# Swapping side chains on a nanobody against a YgjP-like protein

The target is a YgjP-like metallopeptidase domain-containing protein from Oscillatoriales: MTTSKSPTDYQITIAQIPVQVIRKSIKNLHIGVYPPEGRVRVAAPLHFTDDNIRLAIISRLSWIKKHQAKFAAQPRQSPR

The starting nanobody, numbered sequentially along its chain: QVQLVESGGGLVQAGDSLRLSCAASGLTVSDYAMGWFRQAPGREREFVASIYGGGITDYGTDSVKGRFAISRDNAKNTMYLQMNSLKPEDTAVYYCAAVRPIGPNRFEAYWGQGTQVTVSS

The predicted pose of the binder on its target:
């Protein structure tokens, strides 16, 4: 048997958006968009297929891009 | 009952064009994010293109983006994939899908049956 370890922390690209995927012992999938550059992270249950994760991202694309645009419009960190 | 039916596949030569259709019944295509996926034998299914919102489109790779165009005709409740400059590596079963969120952690998704595209060199 060839044992292949799937990483629990890896990156995919969907719709030209790089997405960090972290597989965890959780019940529900969570998608977040994070400052400052709008990096996208998905925490996915261990049993989700890659297709499930891709469809989840696609179902939320408007939300993701809206939040990325919000961060892109903010000035970079500067002292006041 | 929701149904997505792909059509327009076939056997063509490299450099040819094809237009795939995904006709929907039981759902309204403008309420969903719609997409095309493809799967070649022995390979993972891959994202090809999506259309959502008022017509925003995204593509999976630069090679697809320059050659394929996704579109939607809401009056006919149909999504299309125009495929130009076809290459043998585009040979795959092409599937349409419709997806929308139905809660914070839940998604409603439907798949078509697939249509075969074969591009000979």
């Amino acid at each position: 048997m060839t044992t292949s370890k799937s990483p629990t922390d890896y990156q995919i690209t969907i719709a030209q958006i790089p997405v960090q995927v972290i597989r965890k012992s959780i019940k529900n999938l969570h998608i977040g968009v994070y400052p400052p550059e709008g990096r996208v992270r998905v925490a996915a249950p261990l049993h989700f297929t890659d297709d499930n994760i891709r469809l989840a991202i696609i179902s939320r694309l408007s939300w993701i891009k809206k939040h990325q645009a919000k961060f892109a419009a903010q000035p970079r960190q500067s002292p006041r | 009952q929701v149904q997505l039916v792909e059509s327009g596949g076939g056997l063509v030569q490299a450099g040819d064009s094809l237009r795939l259709s995904c006709a929907a019944s039981g759902l309204t295509v403008s309420d969903y994010a719609m997409g095309w996926f493809r799967q070649a034998p022995g390979r993972e299914r891959e994202f090809v293109a999506s259309i959502y919102g008022g017509g925003i489109t995204d593509y999976g790779t630069d090679s697809v983006k320059g050659r394929f165009a996704i579109s939607r005709d809401n009056a006919k409740n149909t999504m299309y994939l125009q495929m130009n400059s076809l290459k043998p590596e585009d040979t795959a079963v092409y599937y349409c899908a419709a997806v929308r969120p139905i809660g914070p952690n839940r998604f409603e998704a439907y798949w078509g049956q697939g249509t075969q595209v074969t591009v000979s060199s």

Every structure and binding outcome here is a prediction from a modeled interface, and none is a measurement.

1. Q: Does the Val99Thr mutant gain or lose predicted affinity compared with the starting nanobody? A: It gains. Binder position 99, in CDR3, rests against Leu55, Ile58 and Ser59 on a target helix both before and after the swap. Threonine keeps valine's branched shape and adds a hydroxyl, which may suit the neighboring serine, though the unchanged contacts don't explain the gain. Thr99 carries forward.

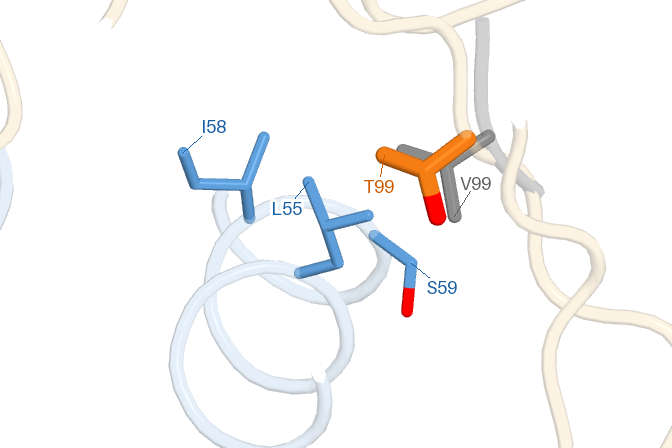
Val99Thr beside target Leu55, Ile58 and Ser59, with the old side chain gray, the new one orange and target residues blue. In every panel, a dashed line is a polar contact in that particular model; a bond that most other predictions lack is treated as absent in the text.

2. Q: Does Tyr52Ala + Thr99Arg retain less predicted affinity than the best design so far? A: Yes, far less, and the model finds no convincing way to dock it. Alanine removes the CDR2 ring that lay against target Leu61 and Ser62, while arginine brings a long, charged chain to threonine's spot by Leu55 and Ile58. Either could be responsible.

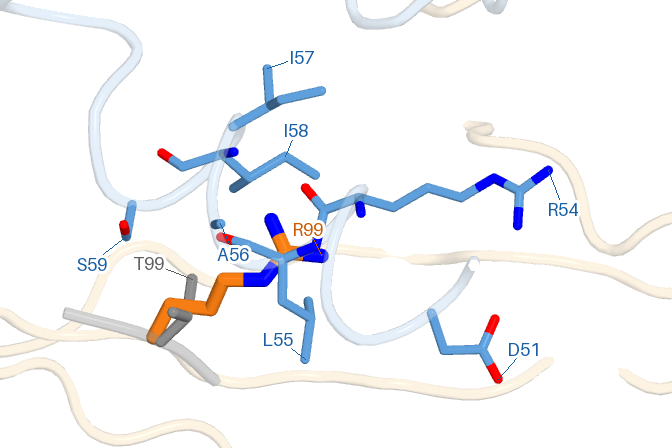
Thr99Arg laid onto the earlier design's pose, along the target stretch from Asp51 to Ser59.

3. Q: Is Ala33Ile + Pro101Asp + Phe107Pro predicted to bind more tightly than the best design so far? A: No, less tightly. In CDR1, Ile33 reaches target Ser59, and in CDR3, Asp101 forms a salt bridge with target Arg60 but gives up Ser59. Pro107 keeps target Ala56 and finds Phe48, yet loses the phenylalanine's contacts with Asn52 and Leu55. The lost packing may outweigh the new charge pair.

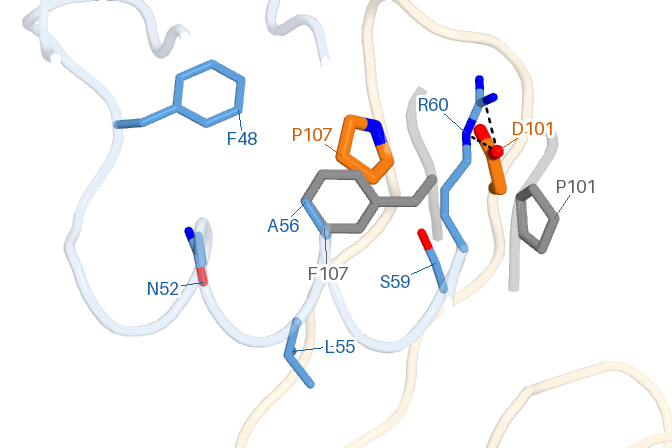
Phe107Pro and Pro101Asp with target Phe48, Asn52, Leu55, Ala56, Ser59 and Arg60.

4. Q: With Tyr59Phe + Pro101Gly + Ala109Pro in the binder, would the modeled complex be more or less stable? A: Much less stable, with no reliable pose. The binder's Tyr59 only grazed target Ala15 and Gln16, but Pro101 sat against Ser59 and Arg60, and Ala109 against Leu55. Removing one proline and adding another could reshape CDR3.

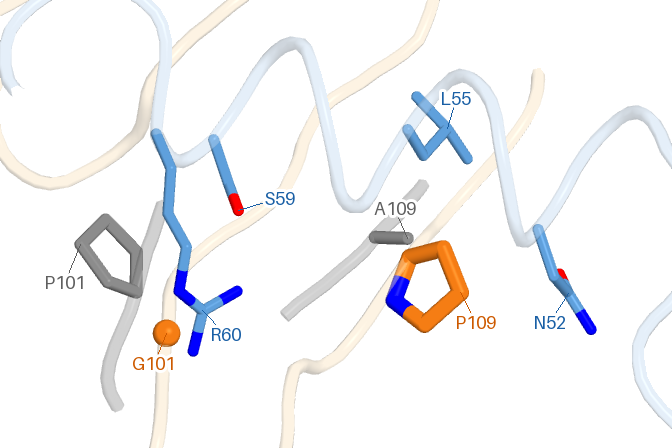
Pro101Gly and Ala109Pro near target Asn52, Leu55, Ser59 and Arg60.

5. Q: Is Ser50Glu + Tyr52Arg a predicted upgrade? A: No, a steep downgrade, and the binder's placement becomes uncertain. In CDR2, Ser50 brushed target Ile58 and Leu61, while Tyr52 leaned on Leu61 and Ser62. Two long, charged side chains are probably a poor match for this largely greasy patch.

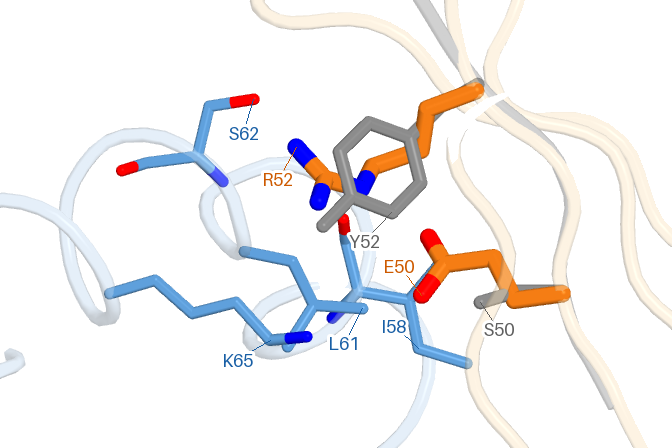
Tyr52Arg and Ser50Glu laid onto the earlier design's pose, by target Ile58, Leu61, Ser62 and Lys65.

6. Q: Does Asp58Gly + Ala109Leu bring stronger predicted binding than the best design so far? A: No, it weakens sharply, leaving no trustworthy pose. Glycine removes the CDR2 side chain that touched target Ala15 and made a salt bridge with Lys65. Leucine adds bulk beside target Leu55, and the two effects can't be separated.

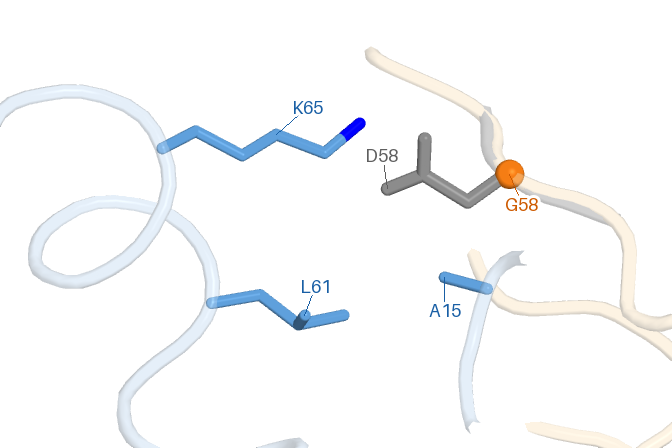
Asp58Gly laid onto the earlier design's pose, near target Ala15, Leu61 and Lys65.

7. Q: Does Tyr59Lys + Phe107Met gain or lose predicted affinity against the best design so far? A: It loses heavily, and no clear docking emerges. The binder's Phe107 covered target Asn52, Leu55 and Ala56, and flexible methionine may be a poor substitute for a flat ring. Lysine also adds a charge where tyrosine skimmed target Ala15 and Gln16.

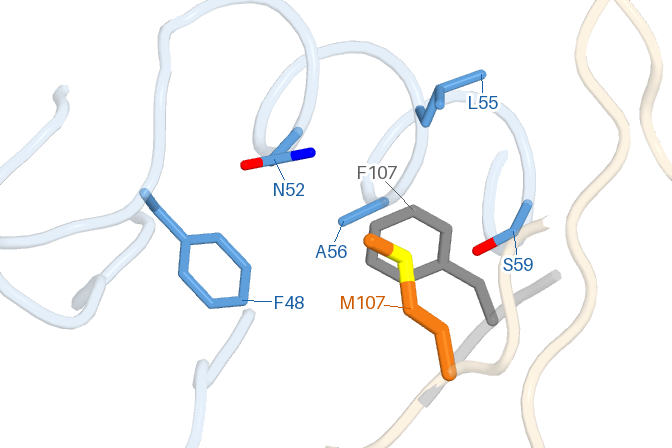
Phe107Met among target Phe48, Asn52, Leu55, Ala56 and Ser59.

8. Q: Does Thr99Tyr + Arg100Tyr + Asn105Gln retain less predicted affinity than the best design so far? A: Yes, much less, with no dependable pose. Arg100 hardly met target Ser59, and Asn105 lay against target Leu29 and His30. Crowding is plausible where tyrosine replaces the compact Thr99 against the helix, but all three CDR3 swaps remain suspects.

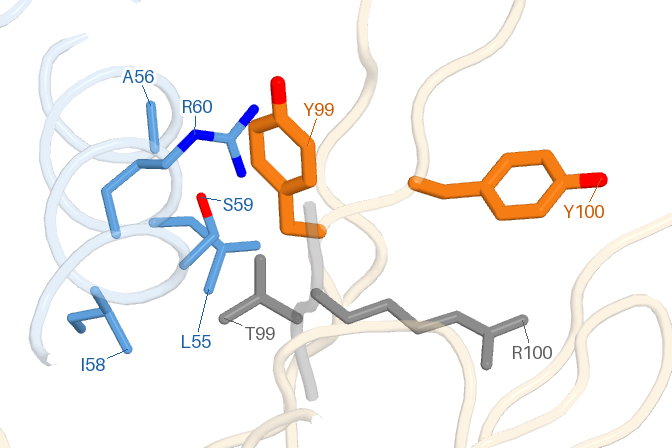
Thr99Tyr and Arg100Tyr beside target Leu55, Ala56, Ile58, Ser59 and Arg60.

9. Q: Is Ala33Phe + Ala97Val expected to bind more tightly than the best design so far? A: No, far less tightly, and the model can't settle on a complex. The binder's Ala33 grazed target Ile58, and Ala97, at the base of CDR3, touched Leu55. Enlarging both may leave too little room for the helix.

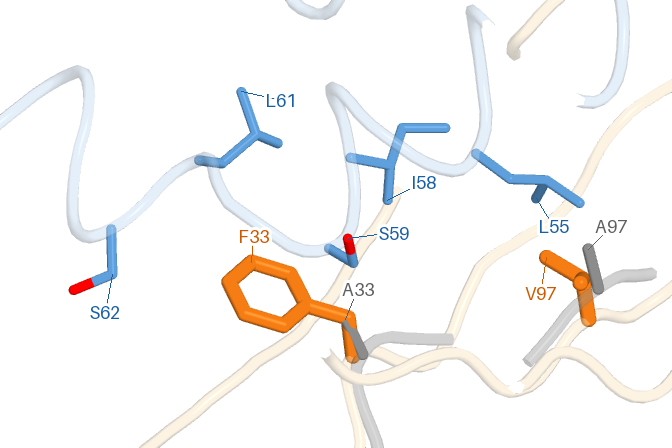
Ala33Phe and Ala97Val with target Leu55, Ile58, Ser59, Leu61 and Ser62.

10. Q: Would Ser50Thr + Ala97Leu + Arg100Met make the modeled complex more or less stable? A: Far less stable, without a credible pose. The binder's Ser50 and Arg100 made only glancing contacts, while Ala97 met target Leu55 directly. A second failure with a larger residue at 97 suggests that space is tight, though neither mutant isolates it.

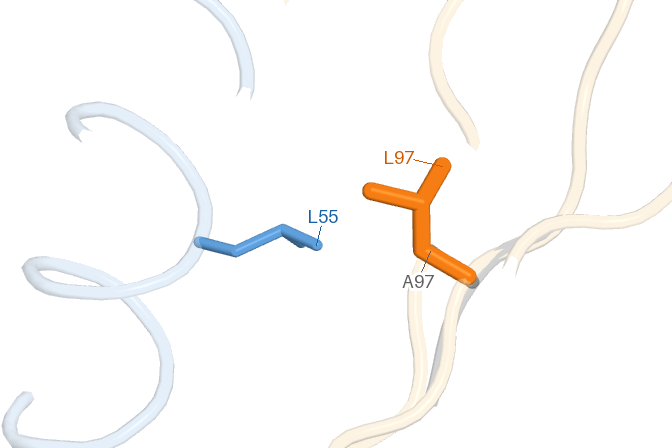
Ala97Leu laid onto the earlier design's pose, next to target Leu55.

11. Q: Is Tyr52Asn + Asn105Gly a predicted upgrade? A: Yes, an upgrade. The binder's new Asn52 trades tyrosine's packing on target Leu61 and Ser62 for a hydrogen bond to Ser62, and binder Asp58 picks up Leu61. Gly105 replaces packing against target Leu29 and His30 with a backbone-to-backbone hydrogen bond to Leu29, perhaps because glycine lets the loop approach closely. Either swap could drive the gain, and both carry forward.

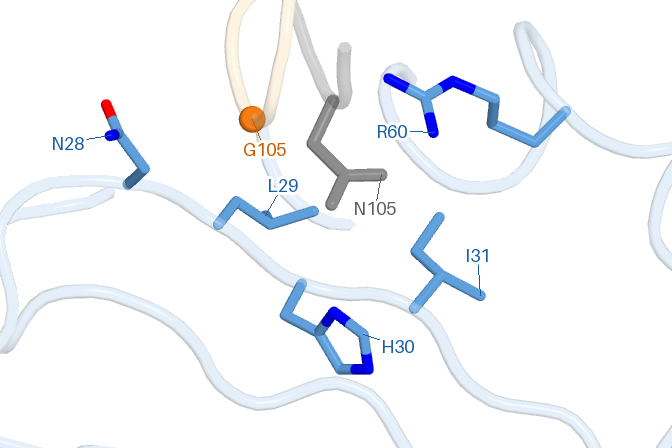
Asn105Gly beside target Asn28, Leu29, His30, Ile31 and Arg60.

12. Q: Does Gly105Leu + Tyr110Phe bring stronger predicted binding than the best design so far? A: No, much weaker. Leu105 touches target Asn28 and His30, but the backbone bond to Leu29 disappears, and Phe110 loses tyrosine's faint contact with Leu55. Binder Gly103 and Pro104 gain backbone hydrogen bonds to target Arg60, while Arg45 loses one to Arg54. Losing the Leu29 bond is a plausible part of the cost.

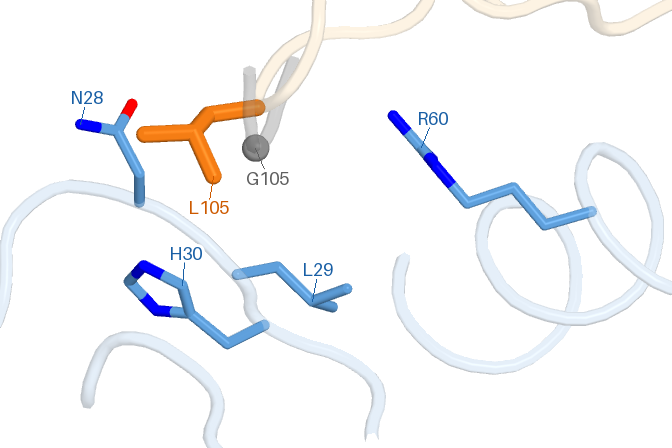
Gly105Leu near target Asn28, Leu29, His30 and Arg60.

13. Q: Does Ser50Asn + Tyr59Val + Pro104Gln gain or lose predicted affinity against the best design so far? A: It loses a great deal, and its docking is unresolved. The binder's Ser50 sat against target Ile58, where asparagine may be too large. Tyr59 and Pro104 only skirted the target, so any harm from replacing them may come through loop shape.

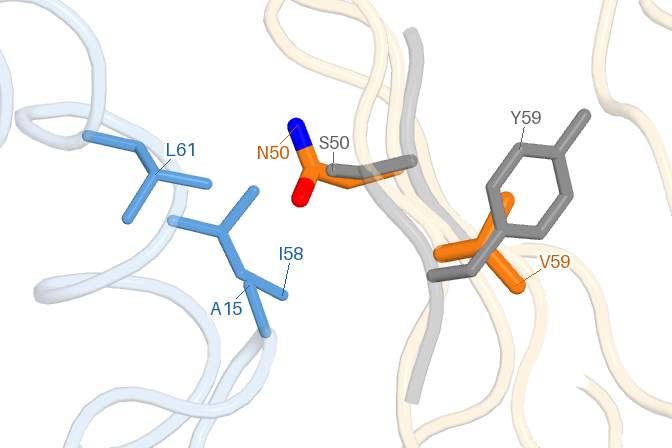
Ser50Asn and Tyr59Val with target Ala15, Ile58 and Leu61.

14. Q: Does Pro101Trp + Ala109Asn retain less predicted affinity than the best design so far? A: Yes, it retains less. Trp101 lies against target Arg60 instead of proline's partner Ser59, and Asn109 loses alanine's light touch on target Asn52 and Leu55. The binder shifts, breaking the salt bridge from its Glu44 to target Arg54. The new contacts apparently don't compensate.

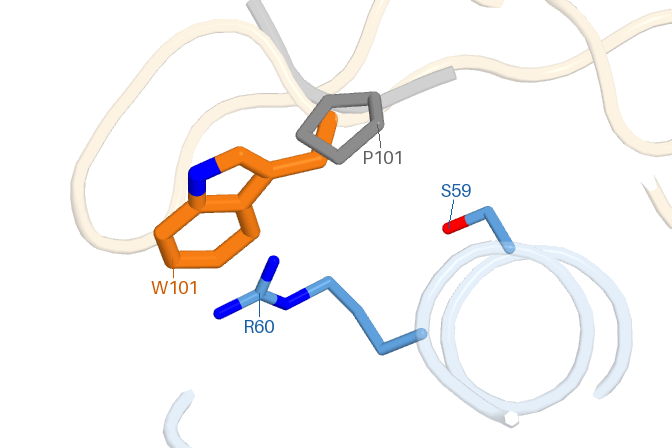
Pro101Trp beside target Ser59 and Arg60.

15. Q: Is Ser50Phe + Thr99His + Gly103Tyr predicted to bind more tightly than the best design so far? A: No, much less tightly, and no pose is persuasive. Rings replace two small binder residues that both touched target Ile58, which probably crowds the helix. Gly103 had no lasting contact, but tyrosine there could restrict CDR3.

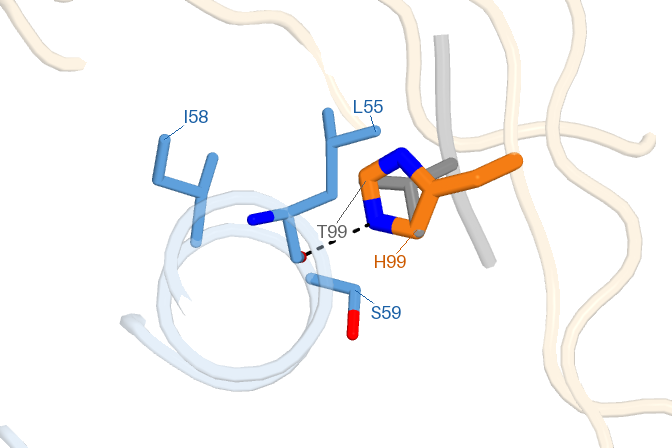
Thr99His against target Leu55, Ile58 and Ser59.

16. Q: Would Thr99Val + Phe107Tyr + Ala109Ile make the modeled complex more or less stable? A: More stable. Val99 keeps target Leu55 and Ser59 but releases Ile58. Tyr107 keeps target Ala56 and exchanges Phe48, Asn52 and Leu55 for Leu29 and Arg60, where its hydroxyl may suit the more polar surroundings. Ile109 firms up a faint contact with target Asn52. The whole binder shifts, so no single swap earns the credit, and all three carry forward.

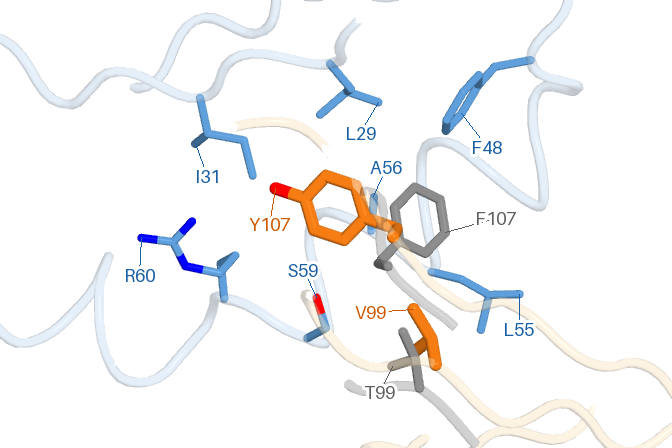
Phe107Tyr and Thr99Val with target Leu29, Phe48, Leu55, Ala56, Ser59 and Arg60.

17. Q: Is Pro101Ser + Ile109His a predicted upgrade? A: No, a downgrade. His109 adds contacts with target Phe48 and Leu55 and a hydrogen bond to the backbone of target Asn52. However, Ser101 loses proline's hold on target Ser59 and Arg60, and the pose moves. Giving up proline's packing and rigidity may cost more than histidine brings.

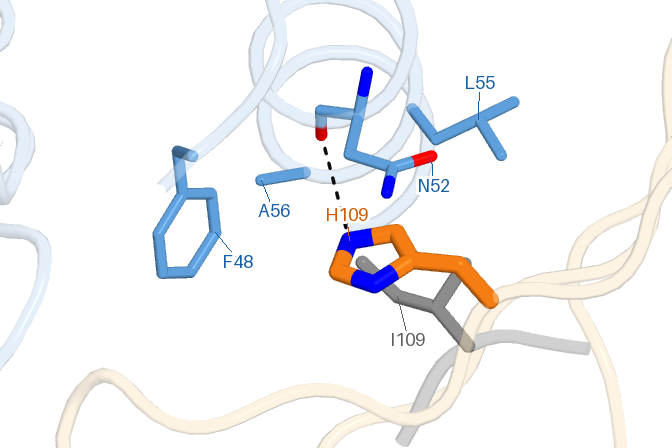
Ile109His among target Phe48, Asn52, Leu55 and Ala56.

18. Q: Does Asp58His bring stronger predicted binding than the best design so far? A: No, it weakens. The binder's Asp58 touched target Ala15 and hydrogen-bonded to its backbone, whereas histidine lies against Leu61 and Lys65. This lone swap suggests that aspartate's bond is worth more than the ring's packing, although framework contacts also rearrange.

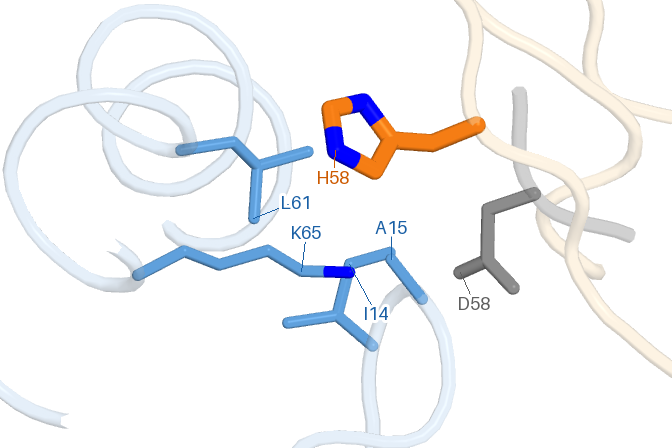
Asp58His with target Ile14, Ala15, Leu61 and Lys65.

The best design overall is mutant 16, which carries Tyr52Asn + Asn105Gly + Phe107Tyr + Ala109Ile, with position 99 back at valine. It is predicted to bind far better than the start, through a confidently modeled interface.

Its sequence: QVQLVESGGGLVQAGDSLRLSCAASGLTVSDYAMGWFRQAPGREREFVASINGGGITDYGTDSVKGRFAISRDNAKNTMYLQMNSLKPEDTAVYYCAAVRPIGPGRYEIYWGQGTQVTVSS

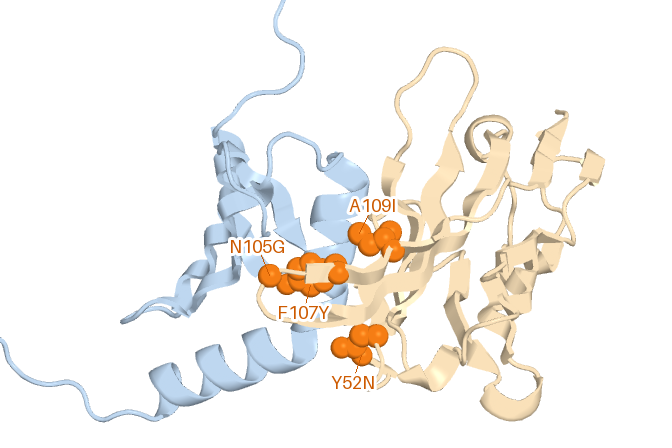
The final complex, with the target pale blue, the binder pale orange and side chains that differ from the start as orange spheres.

So what does this target want? The predictions favor a binder that fits closely along the target helix from Asp51 to Lys65. Target Leu55 is central, surrounded by the binder's Ala97, Val99 and framework residues Phe37 and Trp111. Among the other framework residues, which like these two were never swapped, Arg45 pairs with target Asp51 and Phe47 rests on Arg54.

Facing the helix, the models favor small residues at binder positions 33, 50 and 97, and compact, branched valine or threonine at 99. The rest of CDR3 does best with proline at 101 against target Ser59 and Arg60, glycine at 105 for the backbone bond to Leu29, an aromatic ring at 107 over Ala56, and isoleucine at 109 beside target Asn52. In CDR2, short polar side chains are favored: Asn52 bonds to target Ser62, and Asp58 to the backbone of Ala15.

The predictions argue against bulky or charged residues at binder positions 50 and 99, enlarging 33 or 97, and replacing Pro101, Gly105 or Asp58. Most of these preferences are inferred from combined swaps, as only Val99Thr and Asp58His were tried alone.